# A nanobody against a bacterial SCP2 domain

The target is an SCP2 domain-containing protein from a Gammaproteobacteria bacterium. The binder, a 117-residue nanobody, addresses a site formed by the target's C-terminal helix and tail and a neighbouring helix and loop. All structures and changes in binding described here come from computation, not experiment.

Target sequence: MDGKQVNKMADQRQAGTSYQLAQEIFVQGLAGDPANREFMGRHNRTIQFEIEGEPPFIVEVRDGRVAMREGVLADPDLGVKANPDVFRQVFRGLMSPGEAWMDDKWWVGGAFSDYVGTSWMMRLIKAGIRSRMQQIW

Starting nanobody: QVQLQESGGGLVEAGGSLRLSCLGSGLVSRLLMMGWFRQAPGKEREFVASILRVVDITNYADSVKGRFTISRDNAKNTVYLQMSSLKPEDTAVYYCAGKRFNQERVWGQGTQVTVSS

Computed backbone of the complex, before any changes:
């Protein structure tokens, strides 16, 4: 047991600004654009997001679909840790996710955080941003 | 306030090429993205291409994929549309547009592109 837990009830708080932005990018953008389905379907993964000072949340990509919830998984496949400003800059297309990772501005890890898994996650984020920016014209 | 000014339009034969430019002035740093739309006579304005101001993320209309390339030079506050393999159907007024977060688009004045058959 790694000490992590899923806690949907304990906070009863409104999702943080980072959660809402992630929902915009992953659910509305990424999953809302059929062009992304094949690439999303290449892996089934959980991604734990821990954003400083905000409730943690989980993004699950499975069979070309996305689900999100607040909480902590005991054994996520991938993890991202960031402060809210870095998260916002990446998810608003103001900073590349790859550059944030290479410049140590955010942490990326987990059992599947080799080059392939990390690159896949970064492409998902960029694809979500691309689709969402097209939608908001 | 942001102002956009297009240039580079003109008359070109089918199969030819043109490069459009869009110069931004004012508070260009507030733009999330810039792009191109076009309007042919008797038709509604349609999306052509876009690029984010900071990260190189682009979008293209299906009708121009593989023929048009959008790029930017942030030092010059300029966005370009390289148009190749032009067709008579590409004839339109081309408008530069900018998008700020949660605000309406900003438009340039337009530049005419005419592709003769």
């Amino acid at each position: 047991m790694d000490g992590k837990q899923v806690n949907k009830m304990a906070d009863q708080r409104q999702a943080g600004t980072s959660y809402q932005l992630a929902q915009e990018i992953f659910v509305q953008g990424l999953a809302g654009d059929p062009a992304n389905r094949e690439f999303m379907g290449r892996h089934n993964r959980t991604i734990q997001f821990e954003i400083e000072g905000e409730p943690p949340f989980i993004v699950e990509v499975r069979d070309g679909r996305v689900a999100m919830r607040e909480g902590v998984l005991a054994d996520p496949d991938l993890g991202v840790k960031a402060n809210p400003d870095v998260f916002r800059q990446v998810f608003r297309g103001l900073m590349s996710p790859g550059e944030a990772w290479m410049d140590d501005k955010w942490w990326v890890g987990g059992a599947f955080s080799d080059y392939v898994g990390t690159s896949w996650m970064m492409r998902l984020i960029k694809a979500g941003i691309r689709s969402r920016m097209q939608q908001i014209w | 306030q942001v102002q956009l000014q297009e240039s580079g339009g003109g008359l070109v034969e089918a199969g030819g090429s043109l490069r459009l430019s869009c110069l931004g002035s004012g508070l260009v740093s507030r733009l999330l993205m810039m792009g191109w739309f076009r309007q042919a006579p008797g038709k509604e304005r349609e999306f052509v291409a876009s690029i984010l101001r900071v990260v190189d993320i682009t979008n293209y209309a299906d009708s121009v994929k593989g023929r048009f390339t959008i790029s930017r030079d942030n030092a010059k506050n300029t966005v370009y549309l390289q148009m190749s393999s032009l067709k008579p159907e590409d004839t339109a007024v081309y408008y530069c547009a900018g998008k700020r977060f949660n605000q309406e688009r900003v438009w340039g004045q337009g530049t005419q592109v005419t592709v003769s058959s």

Numbering is sequential along each chain and follows no antibody scheme. Initially, the binder's Met33, Phe37, Phe47, Ser50, Ala97, Lys99 and Arg105 surround the target's last residue, Trp137, while CDR2 reaches from target Gly93–Ser96 to Lys126–Gln134. Each step modifies the current lead, the best design so far.

## Step 1: L32I and R105A

Binder Leu32, in CDR1, grazes target Arg92, Leu94, Met133 and Ile136, and Arg105, in CDR3, lies against target Trp137. The variant's predicted affinity is higher than the starting design's, making it the current lead.

Ile32 and binder Phe101 now rest on target Met133, while Ala105 only skims Trp137. Better hydrophobic packing or the removal of a bulky charge could explain the gain.

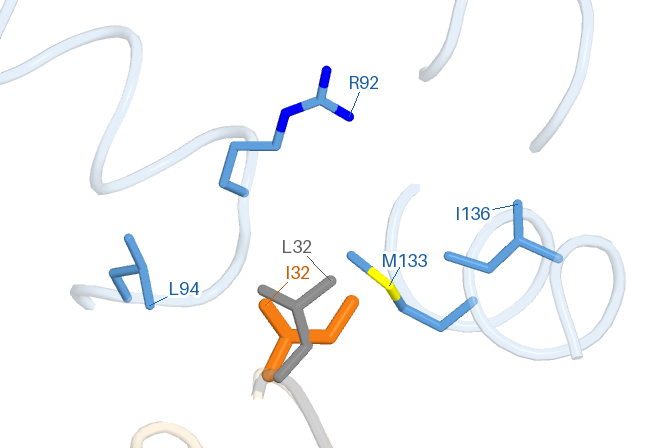
L32I beside target Arg92, Leu94, Met133 and Ile136, with the old side chain gray, the new one orange and target residues blue. The close-ups each come from a single predicted structure, whose polar contacts are dashed; some don't hold up in repeat predictions, and the text doesn't count them.

## Step 2: I32L and V54K

Binder Ile32 contacts target Met133, and Val54, in CDR2, contacts target Leu94. Restoring leucine and introducing lysine is predicted to improve binding, and this variant becomes the lead.

Leu32 and Lys54 keep those partners, while binder Phe101 leaves Met133. Lysine's aliphatic stem can stand in for valine, but the contacts do not explain the improvement.

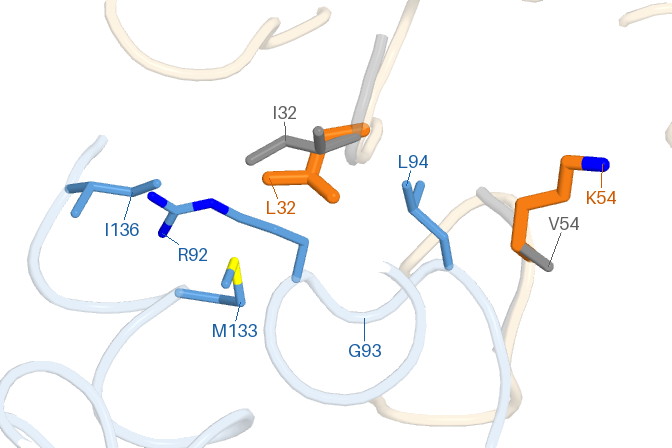
I32L and V54K near target Leu94 and Met133.

## Step 3: G35W and F101Y

Binder Gly35, in CDR1, sits at the edge of target Trp137, and Phe101, in CDR3, leans on target Arg92. The predicted effect on target engagement is a large reduction, so the lead stays.

The variant has no reliable modelled placement. A tryptophan at 35 plausibly fills space that the target's own tryptophan needs.

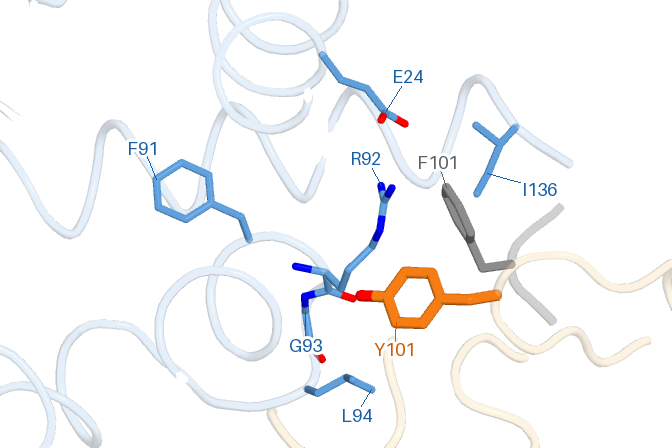
F101Y near target Glu24, Arg92 and Ile136, with the variant overlaid on the lead's pose.

## Step 4: A97S and F101Y

Binder Ala97, at the base of CDR3, touches target Trp137, and Phe101 touches target Arg92. With both replacements in place, modelled binding is much weaker than the lead's.

Ser97 hydrogen-bonds to Trp137. Tyr101 bonds to target Glu24 and Arg92 and reaches Met133 and Ile136. However, binder Asn59 loses its hold on target Gln134 and the Arg130 backbone, and binder Ala105 leaves Trp137. The new bonds may come at the cost of seating elsewhere.

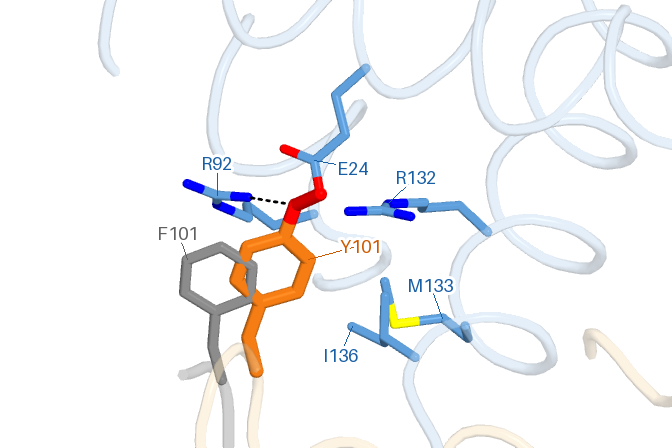
F101Y among target Glu24, Arg92, Met133 and Ile136.

## Step 5: I57W and F101N

Binder Ile57, in CDR2, lies along target Lys126, Ile129 and Arg130, while Phe101 meets target Arg92. Versus the lead, this variant is expected to bind far worse.

No dependable complex emerges. Tryptophan may be too large against the helix, and asparagine gives up the aromatic surface at 101.

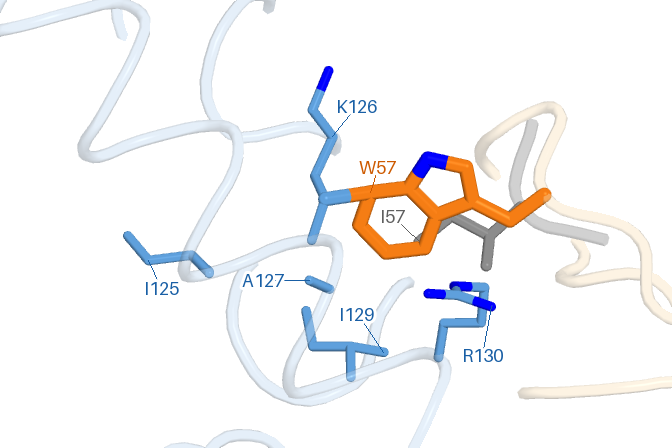
I57W beside target Lys126, Ile129 and Arg130.

## Step 6: S50R and N59L

In CDR2, binder Ser50 adjoins target Trp137. Binder Asn59 hydrogen-bonds to the side chain and backbone of target Arg130 and touches Gln134. Predicted affinity falls far below the lead's.

The binding position becomes uncertain. Arginine probably crowds Trp137, and leucine's side chain cannot make asparagine's hydrogen bonds.

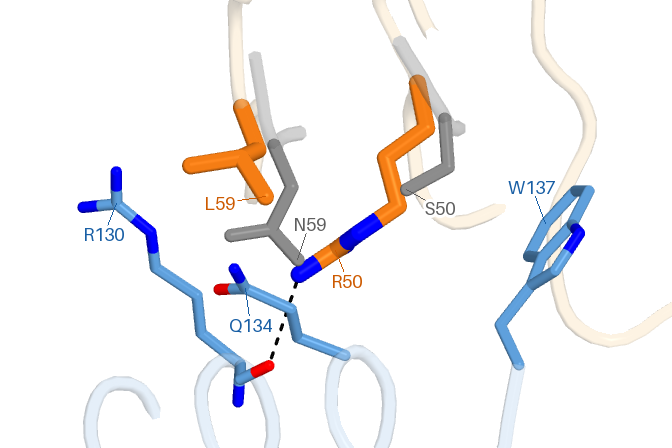
S50R and N59L near target Arg130, Gln134 and Trp137.

## Step 7: F101Y and A105K

Binder Phe101 rests on target Arg92, and Ala105 on target Trp137. Together, the replacements are predicted to impair binding severely.

The nanobody docks differently. Tyr101 contacts target Val108 and Gly109 and bonds to Ser113 and the Gly110 backbone. Lys105 forms a salt bridge with target Asp104 and bonds to the Met102 backbone. These contacts apparently do not compensate for losing the original arrangement.

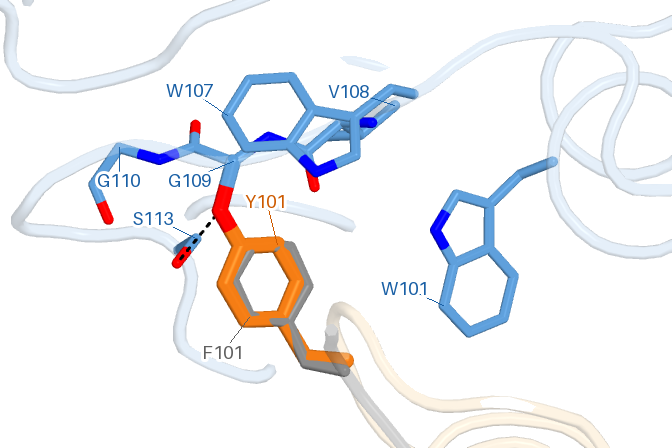
F101Y near target Val108, Gly109, Gly110 and Ser113, with the lead overlaid on the variant's pose.

## Step 8: R53L and A105K

Binder Arg53, in CDR2, has no persistent target partner, and Ala105 borders target Trp137. The computed effect on engagement is a steep drop from the lead.

The placement is unresolved. Lys105 is shared with step 7, suggesting that it suits the Trp137 pocket poorly, although R53L may also contribute.

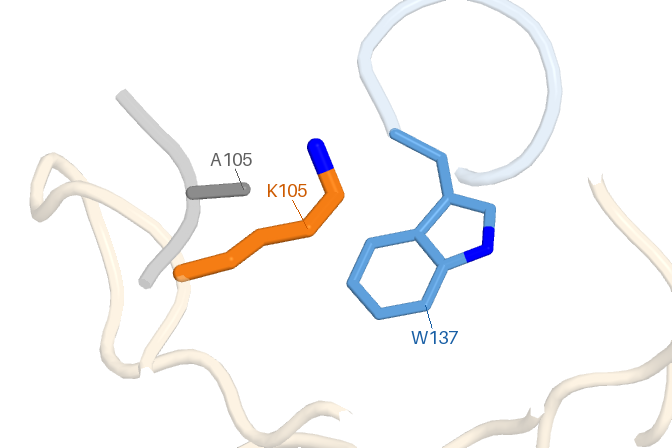
A105K beside target Trp137.

## Step 9: R30S and F101Y

Binder Arg30, in CDR1, makes no lasting target contact, and Phe101 lies against target Arg92. With these replacements, predicted binding is stronger, and the variant takes over as the lead.

Ser30 also stays off the target. Tyr101 keeps Arg92, adds target Ile136, and both touches and hydrogen-bonds to target Glu24. An aromatic ring with a polar tip seems to suit this mixed surface, though R30S could help indirectly. The earlier losses with F101Y may therefore reflect its companion replacements.

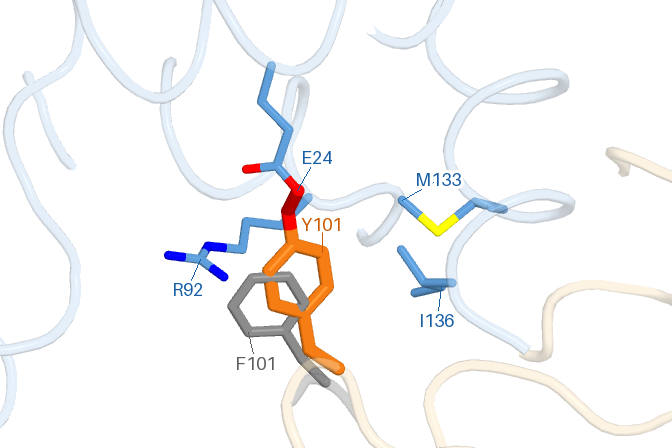
F101Y with target Glu24, Arg92, Met133 and Ile136.

## Step 10: Y101F and A105K

Binder Tyr101 bonds to target Glu24 and touches Arg92 and Ile136, while Ala105 meets target Trp137. Versus the current lead, the variant is predicted to bind much worse.

The pose shifts, with Phe101 on target Gly109 and Ser113, and Lys105 again engaging target Asp104 and the Met102 backbone. Phe101 supported the original pose in earlier leads, so lysine is the likelier cause.

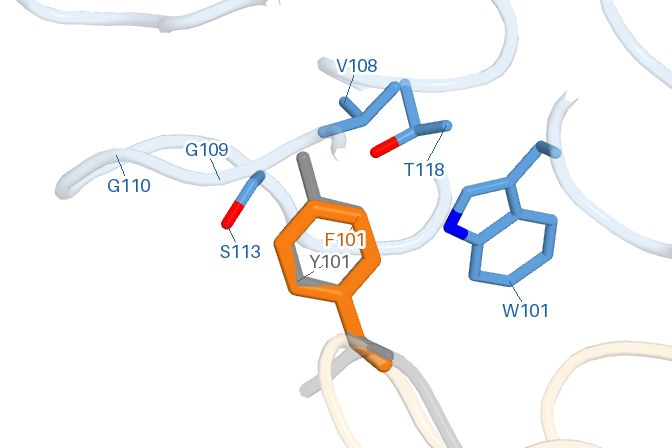
Y101F near target Gly109 and Ser113, with the lead overlaid on the variant's pose.

## Step 11: L32F and Y101N

Binder Leu32 contacts target Met133, and Tyr101 spans target Glu24, Arg92 and Ile136. Modelled affinity is greatly decreased relative to the lead.

Phe32 shifts to Ile136, Asn101 has no stable partner, and binder Ala105 loses target Trp137. Binder Asn102 picks up Ile136 and a hydrogen bond to Glu24, but that seemingly cannot replace the ring at 101.

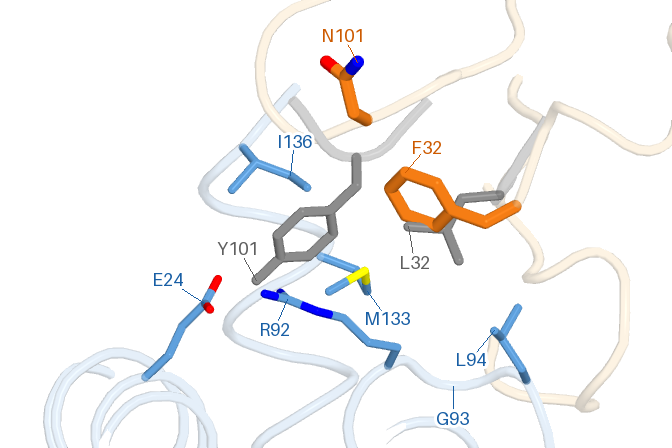
L32F and Y101N near target Glu24, Arg92, Met133 and Ile136.

## Step 12: I57V and N59G

Binder Ile57 covers target Lys126, Ile129 and Arg130, and Asn59 bonds to Arg130 and touches Gln134. Shortening both is expected to weaken binding greatly.

Val57 no longer reaches Ile129, and Gly59 loses the hydrogen bonds. Binder Tyr101 gains target Met133, but binder Leu52 leaves it, and binder Met33 and Lys99 lose a contact and a hydrogen bond, respectively, with target Ile136. A looser grip on the helix appears to spread across the interface.

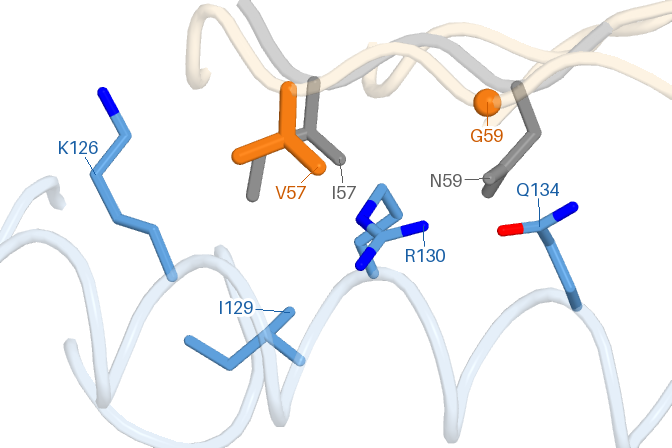
I57V and N59G along target Lys126, Ile129, Arg130 and Gln134.

## Step 13: N59D and Y101H

Binder Asn59 hydrogen-bonds to target Arg130, and Tyr101 to target Glu24. The expected effect on engagement is a large reduction relative to the lead.

In a different pose, Asp59 bonds to target Ser96 and forms a salt bridge with Lys126, while His101 merely brushes target Ser113 and Asp114. Aspartate lacks the amide donor that probably binds the Arg130 backbone, and histidine has less reach than tyrosine.

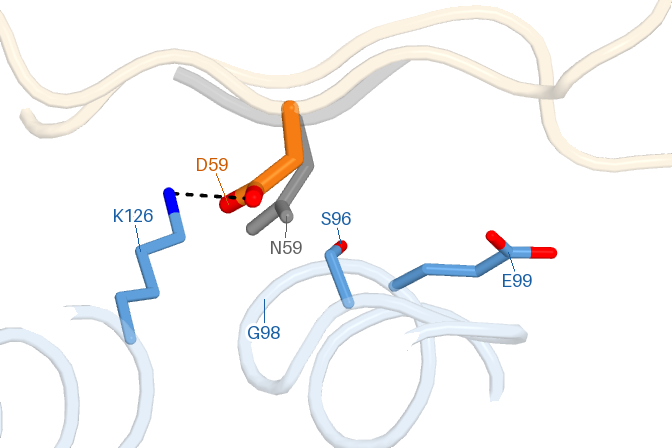
N59D near target Ser96 and Lys126, with the lead overlaid on the variant's pose.

## Step 14: T58V and Y101F

Binder Thr58, in CDR2, lightly touches target Arg130, and Tyr101 bridges target Glu24, Arg92 and Ile136. With both hydroxyls removed, computed binding is weaker than the lead's.

Val58 remains peripheral. Phe101 keeps Arg92 and Ile136 but loses Glu24, and binder Lys99 no longer rests against Ile136. This supports a role for the tyrosine hydroxyl, although T58V prevents a clean attribution.

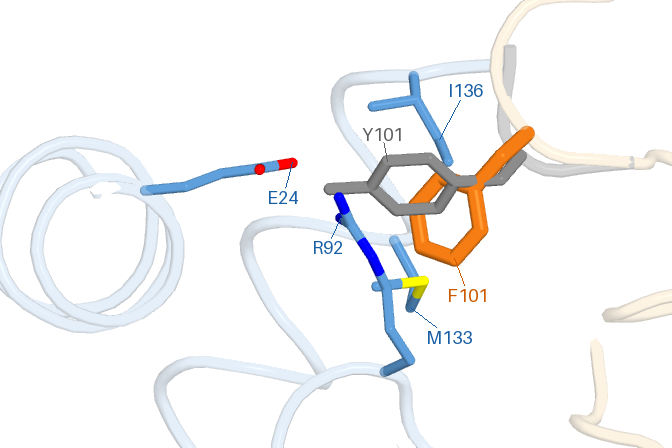
Y101F among target Glu24, Arg92, Met133 and Ile136.

## Step 15: L52E and D56Y

In CDR2, binder Leu52 sits against target Gly93 and Met133, and Asp56 grazes target Lys126. Versus the lead, the variant is expected to bind far more weakly.

No trustworthy pose results. Glutamate would put a charge on a nonpolar patch, and tyrosine removes a potentially helpful negative charge near Lys126.

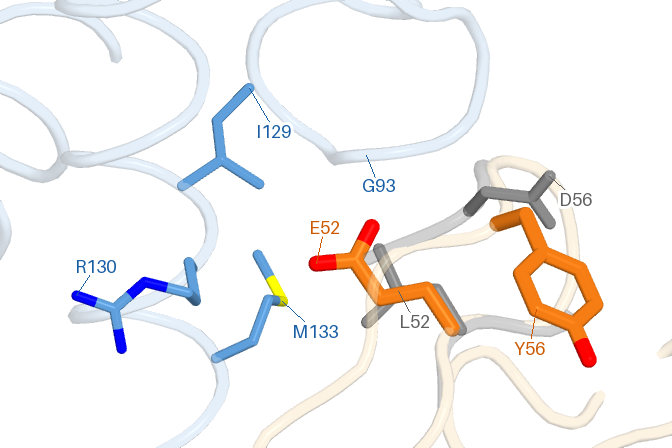
L52E and D56Y near target Gly93, Ile129, Arg130 and Met133, with the variant overlaid on the lead's pose.

## Step 16: S50D and A97V

Binder Ser50 and Ala97 both line the pocket around target Trp137. Predicted affinity is sharply lower than the lead's.

The nanobody finds no well-defined position. A partly buried carboxylate and a larger, branched side chain could each obstruct the tryptophan.

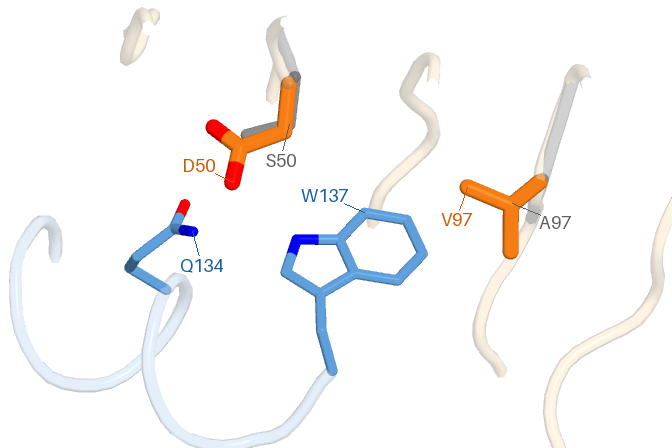
S50D and A97V near target Gln134 and Trp137, with the variant overlaid on the lead's pose.

## Step 17: G98M and K99V

In CDR3, binder Gly98 skims target Trp137. Binder Lys99 lies against target Ile136 and Trp137 and hydrogen-bonds to the Ile136 backbone. The pair is predicted to impair binding substantially.

Met98 finds no regular partner, and Val99 keeps only Trp137. Binder Tyr101 also loses Ile136, although binder Asn59 gains a bond to target Gln134. Valine lacks lysine's reach and amino group, and replacing glycine may distort the loop.

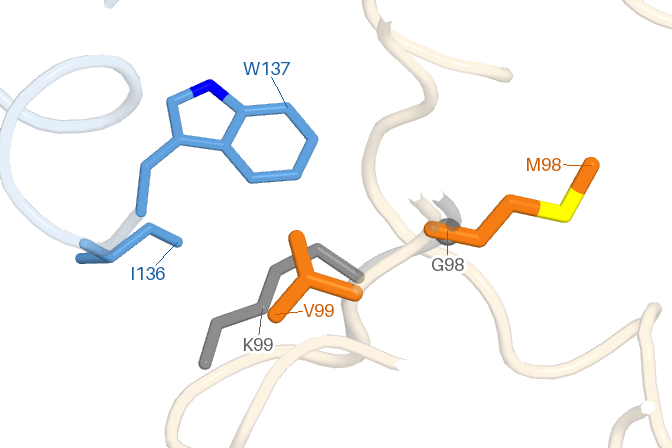
G98M and K99V beside target Ile136 and Trp137.

## Step 18: L32F and S50N

Binder Leu32 touches target Met133, and Ser50 touches target Trp137. The modelled effect on engagement is a reduction relative to the lead.

Phe32 adds target Ile136, and Asn50 keeps Trp137 while bonding to the Met133 backbone. Yet binder Lys99 loses Ile136, and Tyr101 loses its bond to target Glu24. The larger side chains may nudge CDR3 out of place.

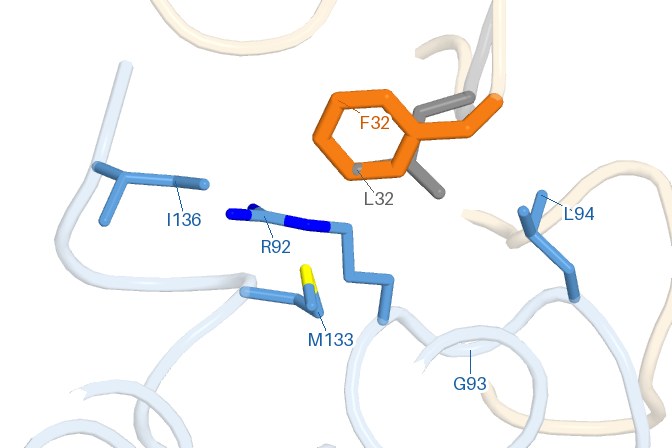
L32F near target Arg92, Leu94, Met133 and Ile136.

## What this target wants from a binder

The best design is the lead from step 9, carrying R30S, V54K, F101Y and R105A. It is predicted to bind far better than the starting nanobody, with a confidently modelled interface.

Final sequence: QVQLQESGGGLVEAGGSLRLSCLGSGLVSSLLMMGWFRQAPGKEREFVASILRKVDITNYADSVKGRFTISRDNAKNTVYLQMSSLKPEDTAVYYCAGKRYNQEAVWGQGTQVTVSS

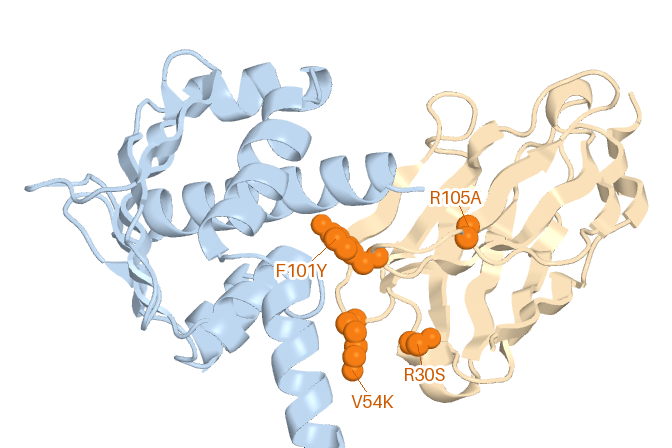
The final complex, with the target pale blue, the binder pale orange and side chains that differ from the start as orange spheres.

Because replacements came in pairs, preferences at single positions are inferences. The predictions favor a roomy pocket for target Trp137, lined by binder Met33 and Phe37, with small, uncharged residues at Gly35, Ser50, Ala97 and Ala105. Binder Lys99 adds a long stem and a hydrogen bond to the target Ile136 backbone.

Along the target's C-terminal helix, they favor aliphatic binder residues, Leu32 and Leu52 at Met133 and Ile57 at Ile129. Binder Asn59 supplies an amide for target Arg130, and Phe47 meets target Gln134. Binder Lys54 and Val55 cover the target's Gly93–Ser96 loop. Binder position 101 does best with tyrosine, whose ring meets target Arg92 and Ile136 while its hydroxyl reaches Glu24.

The predictions disfavor bulk or charge in the Trp137 pocket, lysine at binder position 105, an acid at 52, resizing Ile57, and losing the amide at 59 or the six-membered ring at 101. New hydrogen bonds and salt bridges bring no predicted gain when they displace established contacts.